# Designing a minibinder for the RutC family protein YjgH

The target was YjgH, a RutC family protein from Cyanophyceae, and the sequence used may represent one domain of it. The site on it was mostly helical, with a mixture of charged, polar and hydrophobic side chains.

Target sequence: MAQNIQRLNPPELGDPSHYGFTNIVLVPAHQTLVFIAGQGGMNQQGNSTDFDSQLSQAFTNLRAALVAVGATPEQVVKITVLSVDHDARKQELISAARNAMWPGDIKPASTLIPVPRLAGEGMLFEIDAMVAIPTPEER

Starting minibinder, 79 residues: SEKVLEKKITDDYIALITNKNIYIAVKSDDGVELKFFNFIDFKLKLEDNDFDSEYKQDGKTLTITIETDDGEATLTVEL

A model of the two together, with the target as the first chain:
């Protein structure tokens, strides 16, 4: 079943691809929408890790959530990125991680929100996702 | 503070060179792996426009060479 999700970067909005996202993602009717809760980078033991380790782990957790619903990274339509004490170095690391996850032309829309703190003690990074996958055909 | 001096974006990896570190971001089966290499181990110190970089990829092996007037460092990374 073919996906007809459209991804648009109108010239007047600029091309954000080197930051690892797309300006506009159109989801056609009859797709199944999946909402993936924010994924942090702290392991199940609760060990505190630096921002760089949490960034990598959060993307690992996002990938695990995608696998659980039978989705690929290319089926992600929107992400929200939360960055504690955000700065220019963290911006570049987040952009690099997004471009590693979505290396081709098929990238999600994205909002990055600098925050002073996340919900859990020691959390430095969080990412959520909206996903659109084909709705199973009725038999 | 740490400052990004150069960014290379490819389909296989993203490399960031800062005044303190080299970072390599790679898509893995499990998500994104961020590998990090400190310039103190290479005995180099970088500043803006103060180095030459060369990236050579052979299959899954990436070799990055950083050359300054004071020396050269070579990093080999498995992607």
């Amino acid at each position: 079943m073919a996906q007809n999700i459209q991804r648009l970067n109108p010239p007047e909005l600029g091309d954000p691809s080197h930051y690892g996202f797309t300006n506009i993602v159109l989801v056609p009717a009859h797709q199944t929408l999946v909402f993936i809760a924010g994924q942090g980078g702290m392991n199940q033991q609760g060990n505190s890790t630096d921002f760089d380790s949490q960034l990598s782990q959060a993307f690992t957790n996002l990938r695990a959530a995608l696998v659980a619903v039978g989705a690929t990274p290319e089926q992600v339509v929107k992400i929200t990125v939360l960055s504690v004490d955000h700065d220019a170095r963290k911006q570049e690391l987040i952009s690099a991680a997004r471009n590693a996850m979505w290396p081709g032309d098929i990238k999600p829309a994205s909002t990055l929100i600098p925050v002073p703190r996340l919900a859990g003690e020691g959390m430095l990074f969080e990412i959520d996702a909206m996903v659109a996958i084909p709705t199973p055909e009725e038999r | 503070s740490e400052k990004v001096l150069e960014k290379k974006i490819t389909d296989d990896y993203i490399a960031l060179i800062t005044n303190k570190n080299i970072y390599i971001a790679v898509k893995s089966d499990d998500g994104v792996e961020l590998k990090f290499f400190n310039f103190i181990d290479f005995k180099l110190k970088l500043e803006d426009n103060d180095f030459d970089s060369e990236y050579k990829q052979d299959g899954k092996t990436l070799t990055i060479t950083i050359e300054t007037d004071d020396g050269e460092a070579t990093l080999t990374v498995e992607l």

All structures and effects on binding were computed, and none was tested experimentally. A script chose the replacements, and each design was built on and compared with the baseline, meaning the best sequence up to that point. Replacements always refer to binder residues.

1. Glu2Gln removed the negative charge from a loop residue near the binder's amino terminus. The starting binder had no reliable placement on the target, so Glu2 had no assignable partners. Predicted binding showed a loss relative to the baseline. The variant could not be placed reliably either, leaving no structural explanation.

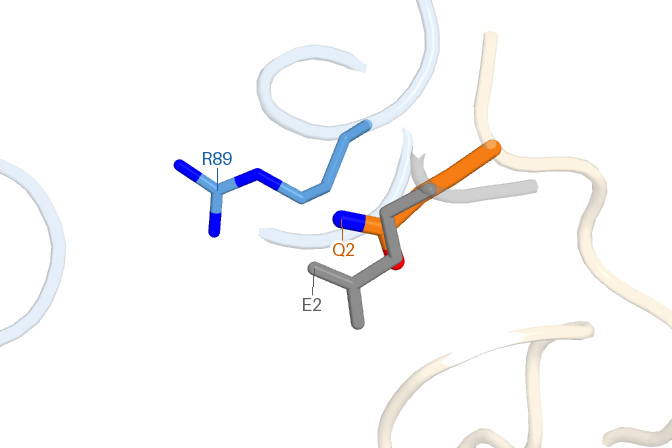
Glu2Gln, with the old side chain in gray, the new one in orange and target Arg89 in blue. In every panel, a dashed line is a polar contact in that particular model; the discussion ignores those that don't recur across predictions.

2. Glu2Tyr put an aromatic ring at the same loop position, whose partners were still unknown. This variant was expected to bind less tightly than the baseline. Its position on the target remained uncertain, and with both neutral alternatives faring worse, the glutamate stayed.

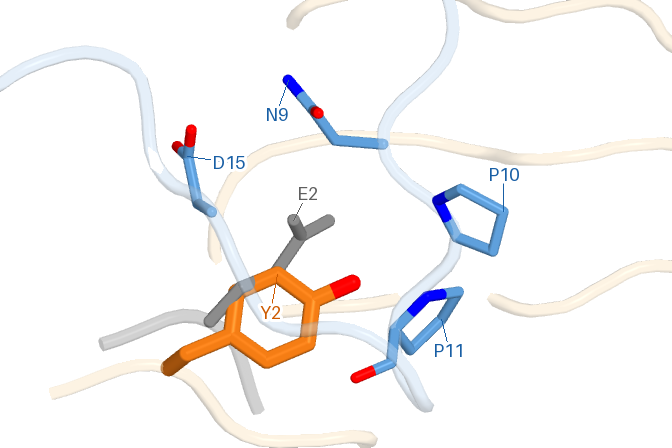
Glu2Tyr with target Asn9, Pro10, Pro11 and Asp15, the old binder superimposed on the new pose.

3. Ile14Thr/Leu16Gln/Gly31Gln made two hydrophobic residues of the second strand polar and gave a loop glycine a side chain. None of the three had established contacts. Binding suffered in the prediction. No dependable pose emerged, and the loss could not be assigned to any one replacement.

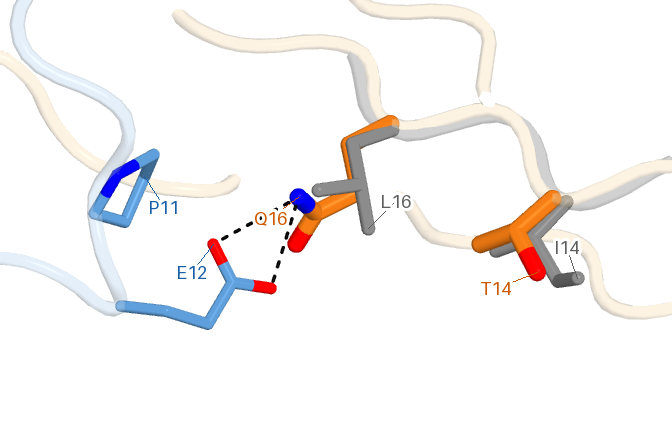
Leu16Gln and Ile14Thr with target Pro11 and Glu12, the old binder superimposed on the new pose.

4. Phe36Arg exchanged an aromatic residue on the fourth strand, also without known partners, for a long, positively charged one. Against the target, this form was predicted to perform far better, and it became the baseline. The binder now had a defined pose, in which Arg36 just grazed target Asp52. Attraction to that acidic region may have helped, although so light a contact did not fully explain so large a gain.

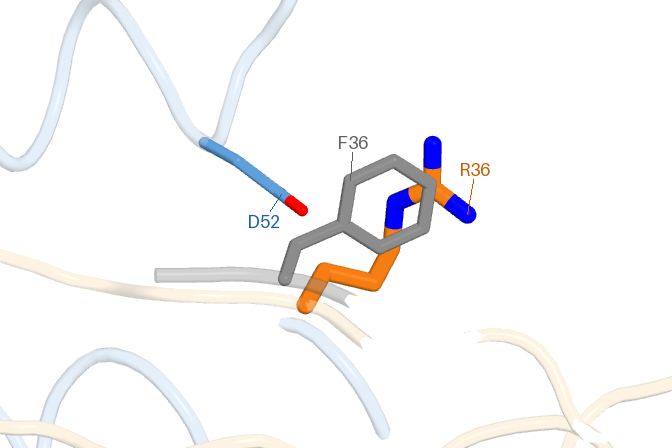
Phe36Arg with target Asp52.

5. Glu2Asp/Ile9Met/Leu16Trp shortened an acid, made a first-strand residue more flexible and introduced a bulky ring. In the baseline, Glu2 formed a salt bridge with target Arg89, Ile9 rested on target His18, and Leu16 lay against target Glu92 and Leu93. Predicted binding went down sharply. The defined pose disappeared as well. Tryptophan may have crowded the helix, or aspartate may have fallen short of its partner, but neither was tested alone.

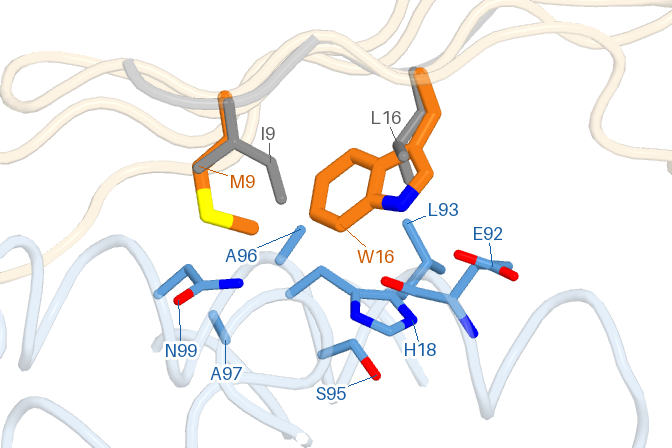
Leu16Trp and Ile9Met superimposed on the earlier pose, with target His18, Glu92, Leu93, Ala96 and Asn99.

6. Leu34Ile moved a side-chain branch closer to the backbone of the fourth strand. Leu34 had touched target Asp52 and Leu93 and made a backbone hydrogen bond to target Ser56. The computed result was a gain in binding, and the replacement was kept. Ile34 retained the hydrogen bond and sat against target Leu55. Binder Tyr23 now reached target Asp52, and binder Arg36 formed salt bridges with target Asp50 and Asp52, although binder Asp30 lost a backbone hydrogen bond to target Thr60. Isoleucine suits strands and may have seated this one better beside the acids.

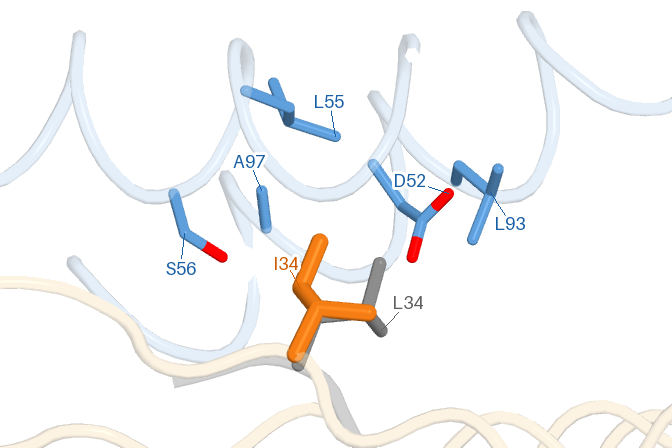
Leu34Ile with target Asp52, Leu55, Ser56, Leu93 and Ala97.

7. Tyr23Glu placed an acid on the third strand, where tyrosine had contacted target Asp52 and Leu93 and hydrogen-bonded to target Arg89. The variant was expected to bind far less tightly than the baseline. It had no reliable pose. Glutamate probably could not replace the ring's broad packing surface, and its charge may have been repelled by target Asp52.

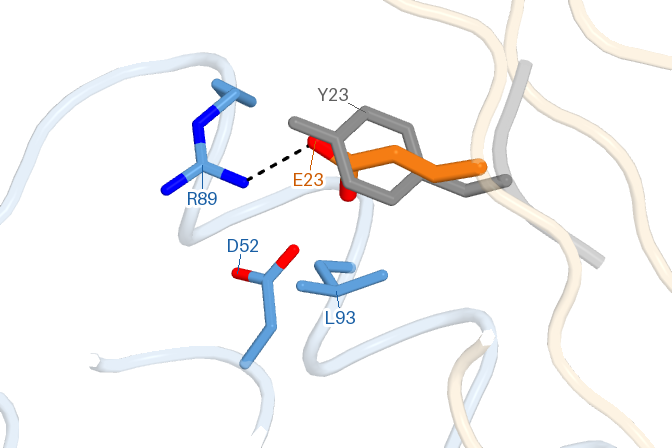
Tyr23Glu with target Asp52, Arg89 and Leu93.

8. Val4Leu enlarged a hydrophobic loop residue that leaned on target Glu92. Modeled binding suffered badly. Leu4 still touched that glutamate, while binder Lys27 traded its hydrogen bond to the backbone of target Met101 for contact with target Ala100. The longer side chain may have shifted the binder, but these small changes did not account for the size of the loss.

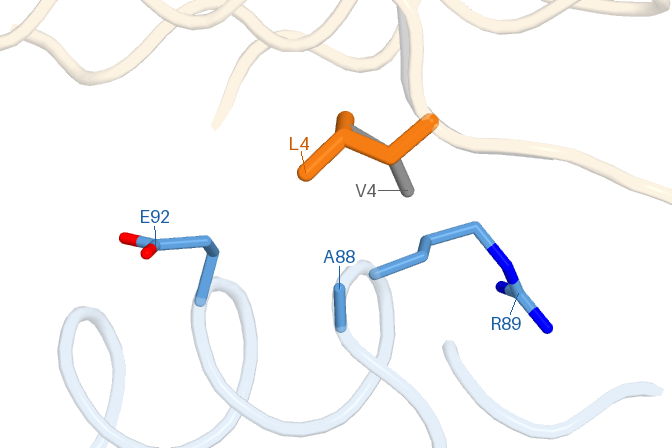
Val4Leu with target Ala88, Arg89 and Glu92, the old binder superimposed on the new pose.

9. Arg36Tyr substituted a neutral ring for the arginine that paired with target Asp50 and Asp52. This form performed far worse than the baseline in the prediction. Like the earlier sequences with phenylalanine here, it could not be placed with confidence. Together, those results suggested that this acidic patch called for a positive charge, which a hydroxyl group could not replace.

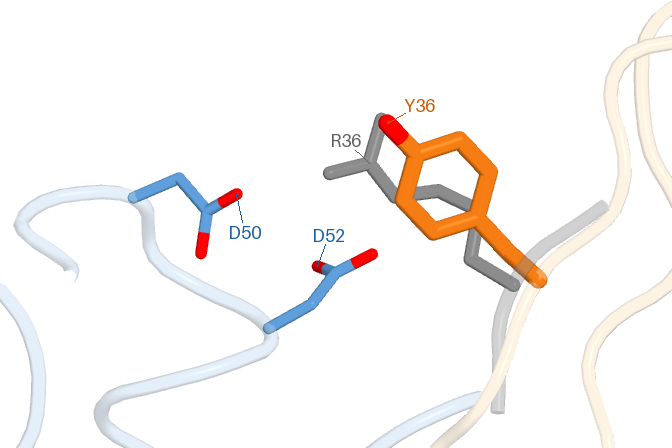
Arg36Tyr with target Asp50 and Asp52.

10. Asp30Glu lengthened a loop acid that only brushed target Phe59, Thr60 and Arg63. Predicted binding stayed about where it was, and the baseline was retained. Glu30 made a backbone hydrogen bond to target Thr60, while binder Ile9 lost its packing against target His18. The changes may have offset each other, or both may have mattered little.

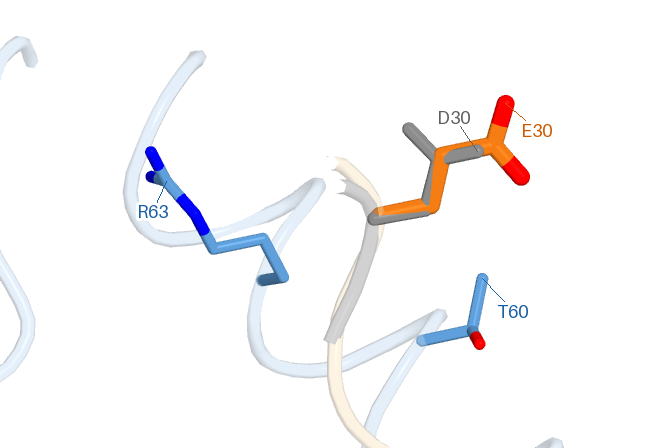
Asp30Glu with target Thr60 and Arg63.

11. Ile9Leu changed the branching of the side chain resting on target His18. The binding estimate was roughly level with the baseline, so the replacement was not carried forward. Leucine met the same histidine, suggesting that this contact did not depend on an exact shape.

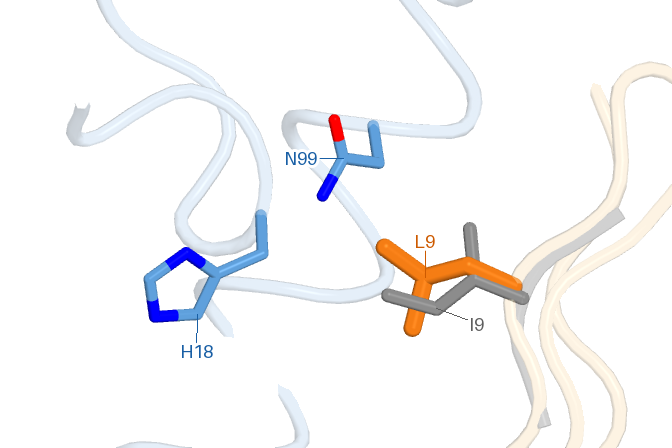
Ile9Leu with target His18 and Asn99.

12. Ala25Thr added a methyl and a hydroxyl to a third-strand residue in contact with target Ala96. The variant was expected to bind more tightly, and it became the baseline. Thr25 kept the same partner, while binder Tyr23 gained packing against target Arg89 and binder Lys27 against target Ala100. The backbone hydrogen bond to target Ser56 passed from binder Ile34 to Val32. In exchange, binder Ile14 left target Ala100, and Lys27 lost its bond to the backbone of target Met101. A small branched residue plausibly filled spare room and adjusted how the strands sat.

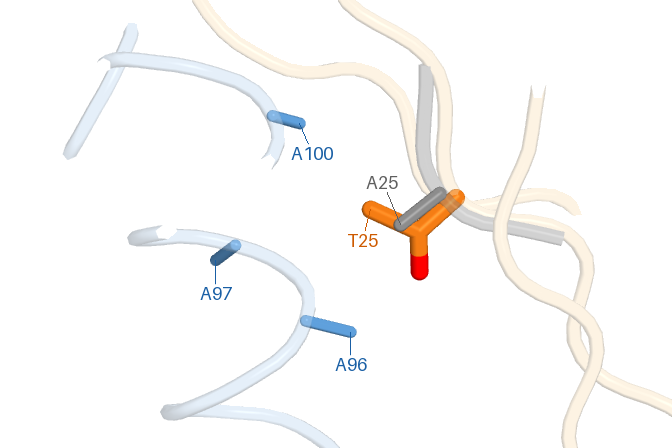
Ala25Thr with target Ala96, Ala97 and Ala100.

13. Lys27Arg preserved the positive charge of a third-strand residue lying against target Ala100. Modeled binding was essentially unaffected, and lysine stayed. Arg27 held that contact and added a salt bridge to target Glu74 and a hydrogen bond to the backbone of target Met101. The cost of ordering a long side chain and displacing water may have canceled the benefit of those bonds.

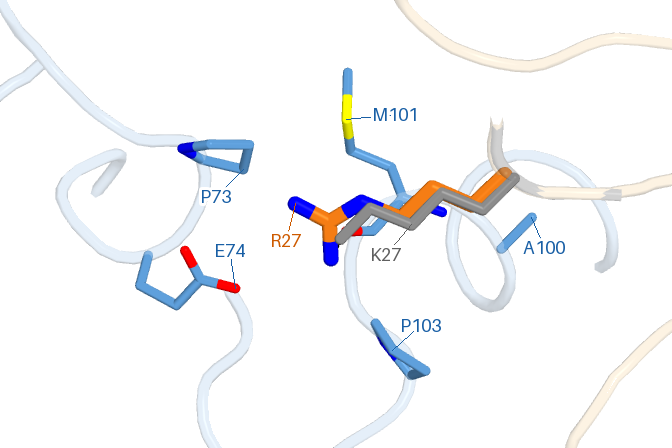
Lys27Arg with target Pro73, Glu74, Ala100, Met101 and Pro103.

14. Ile14Leu swapped isomers on the second strand, where isoleucine touched target Ala96 and Asn99. Against the target, the leucine form was predicted to perform far worse. It kept both partners and also reached target Ala100, so the contacts did not explain the loss. Isoleucine's shape or its preference for strands may have mattered.

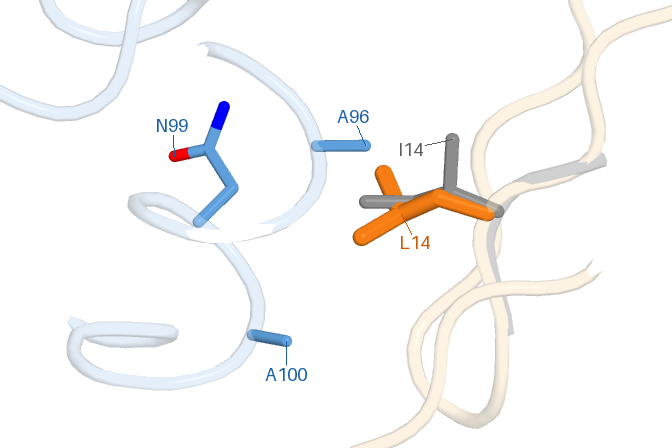
Ile14Leu with target Ala96, Asn99 and Ala100.

15. Lys7Leu/Tyr23Leu/Arg36Gly replaced three side chains bearing polar groups. Lys7, on the first strand, had a hydrogen bond to target His18 and a salt bridge to target Glu92. Tyr23 touched target Asp52, Arg89 and Leu93, and Arg36 paired with target Asp50 and Asp52. Computed binding fell steeply, and no dependable pose remained. This agreed with the earlier single replacements of Tyr23 and Arg36, and left the contribution of Lys7 unresolved.

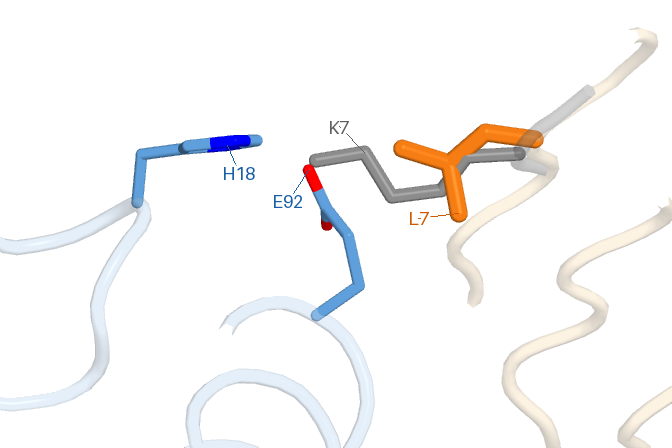
Lys7Leu superimposed on the earlier pose, with target His18 and Glu92.

16. Ile9Gln/Phe39Leu/Ile40Asp altered one strand position and two loop positions. By this stage Ile9 only skimmed target His18, and the other two had no consistent target contact. The prediction was a gain over the baseline, and all three were carried forward. Gln9 settled against target Asn99, while Leu39 and Asp40 still lacked steady partners. Binder Ile14 regained target Ala100, and binder Lys7 lost its packing against target Glu92 but kept the salt bridge. Glutamine may have suited its polar neighbor, though the loop replacements could also have helped through the binder's own fold.

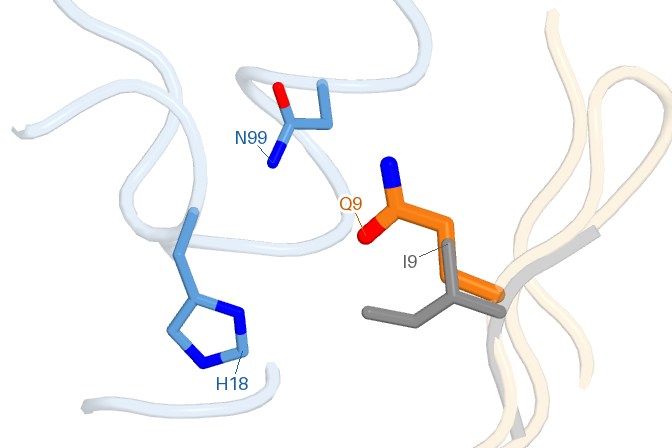
Ile9Gln with target His18 and Asn99.

17. Val4Thr exchanged a methyl for a hydroxyl on the loop residue that now lay against target Arg89 and Glu92. The variant was expected to bind far less tightly than the baseline. Thr4 scarcely reached target Glu92, and packing was lost between binder Tyr23 and target Arg89 and between binder Ile34 and target Ser56. Binder Lys27 did recover its bond to the backbone of target Met101. Taken with the leucine result, this suggested that position 4 needed to be both compact and nonpolar.

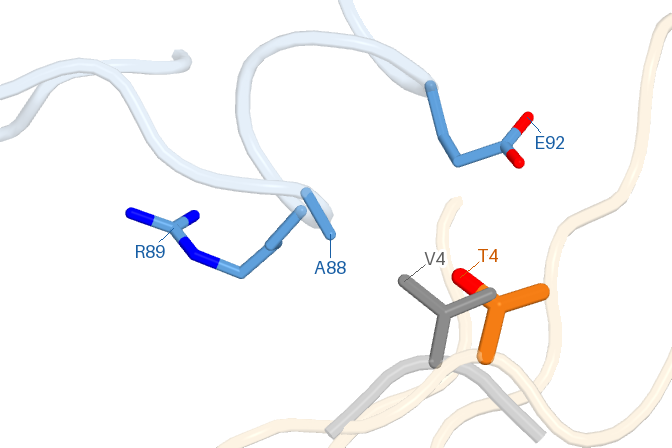
Val4Thr with target Ala88, Arg89 and Glu92.

18. Thr25Met put a long, flexible side chain where threonine met target Ala96. Predicted binding suffered heavily. Met25 reached target Leu93 as well as Ala96, and binder Lys27 gained contact with target Met101. However, binder Val4 and Tyr23 both lost packing against target Arg89, as did binder Ile34 against target Asp52. A space that accommodated the step from alanine to threonine was probably too shallow for methionine.

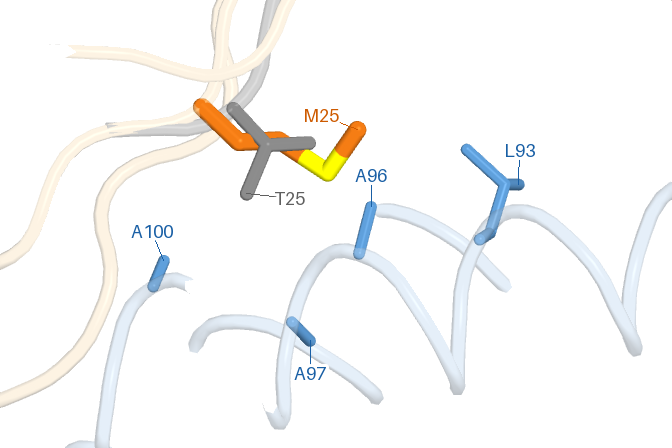
Thr25Met with target Leu93, Ala96, Ala97 and Ala100.

19. Lys7Arg/Leu16Phe/Asp29Ile enlarged two strand residues and made a loop acid hydrophobic. Lys7 had engaged target His18 and Glu92, Leu16 had covered target Glu92 and Leu93, and Asp29 had lightly touched target Arg63. This form performed worse than the baseline in the model. All three kept their partners, and Arg7 added a hydrogen bond to the backbone of target His18. Binder Ile34 traded target Ser56 for Leu93, while binder Val4 and Tyr23 lost packing against target Arg89 and Asp52, respectively. Extra bulk may have disturbed the fit, but no single replacement could be blamed.

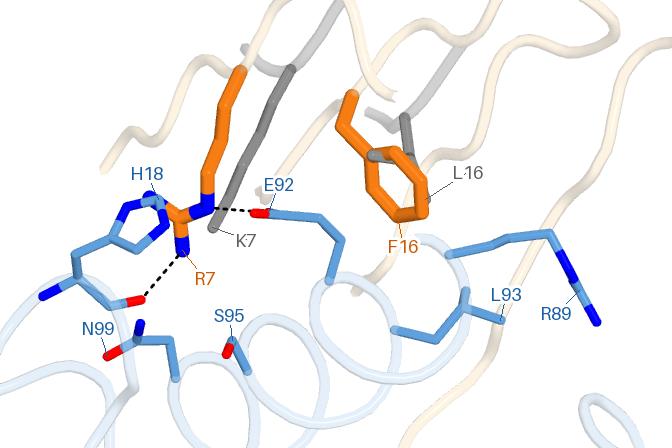
Lys7Arg and Leu16Phe with target His18, Arg89, Glu92, Leu93, Ser95 and Asn99.

The best sequence overall was design 16, which carried Ile9Gln/Ala25Thr/Leu34Ile/Phe36Arg/Phe39Leu/Ile40Asp. It had a confidently modeled interface and was predicted to bind far better than the start.

Final sequence: SEKVLEKKQTDDYIALITNKNIYITVKSDDGVEIKRFNLDDFKLKLEDNDFDSEYKQDGKTLTITIETDDGEATLTVEL

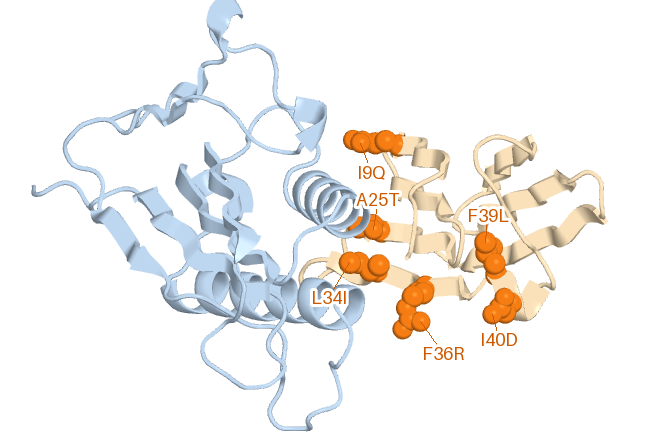
The final complex, with the target in pale blue, the binder in pale orange and side chains that differ from the start as orange spheres.

Against this target, the predictions favored strands fitted closely to the helices and supported by complementary charges. The clearest preferences were for arginine at binder position 36, facing target Asp50 and Asp52, and tyrosine at 23, spanning target Asp52, Arg89 and Leu93. Binder Glu2 and Lys7 supplied further salt bridges to target Arg89 and Glu92, although Lys7 was never changed alone.

For packing, the predictions favored side chains branched next to the backbone: binder Val4 against target Arg89 and Glu92, Ile14 and Thr25 over target Ala96, and Ile34 beside target Leu55. Binder Leu16 covered target Leu93, and the unvaried Val32 occupied the hydrophobic patch of target Phe59, Ala97, Ala100 and Met101. Binder positions 9, 27 and 30 tolerated conservative replacements.

The choices the models disfavored were a neutral residue at binder position 36, an acid at 23, a longer or polar side chain at 4, leucine at 14 and a long side chain at 25. Added contacts alone were a poor guide to predicted binding, which appeared to depend more on matching charge and side-chain shape to each part of the surface.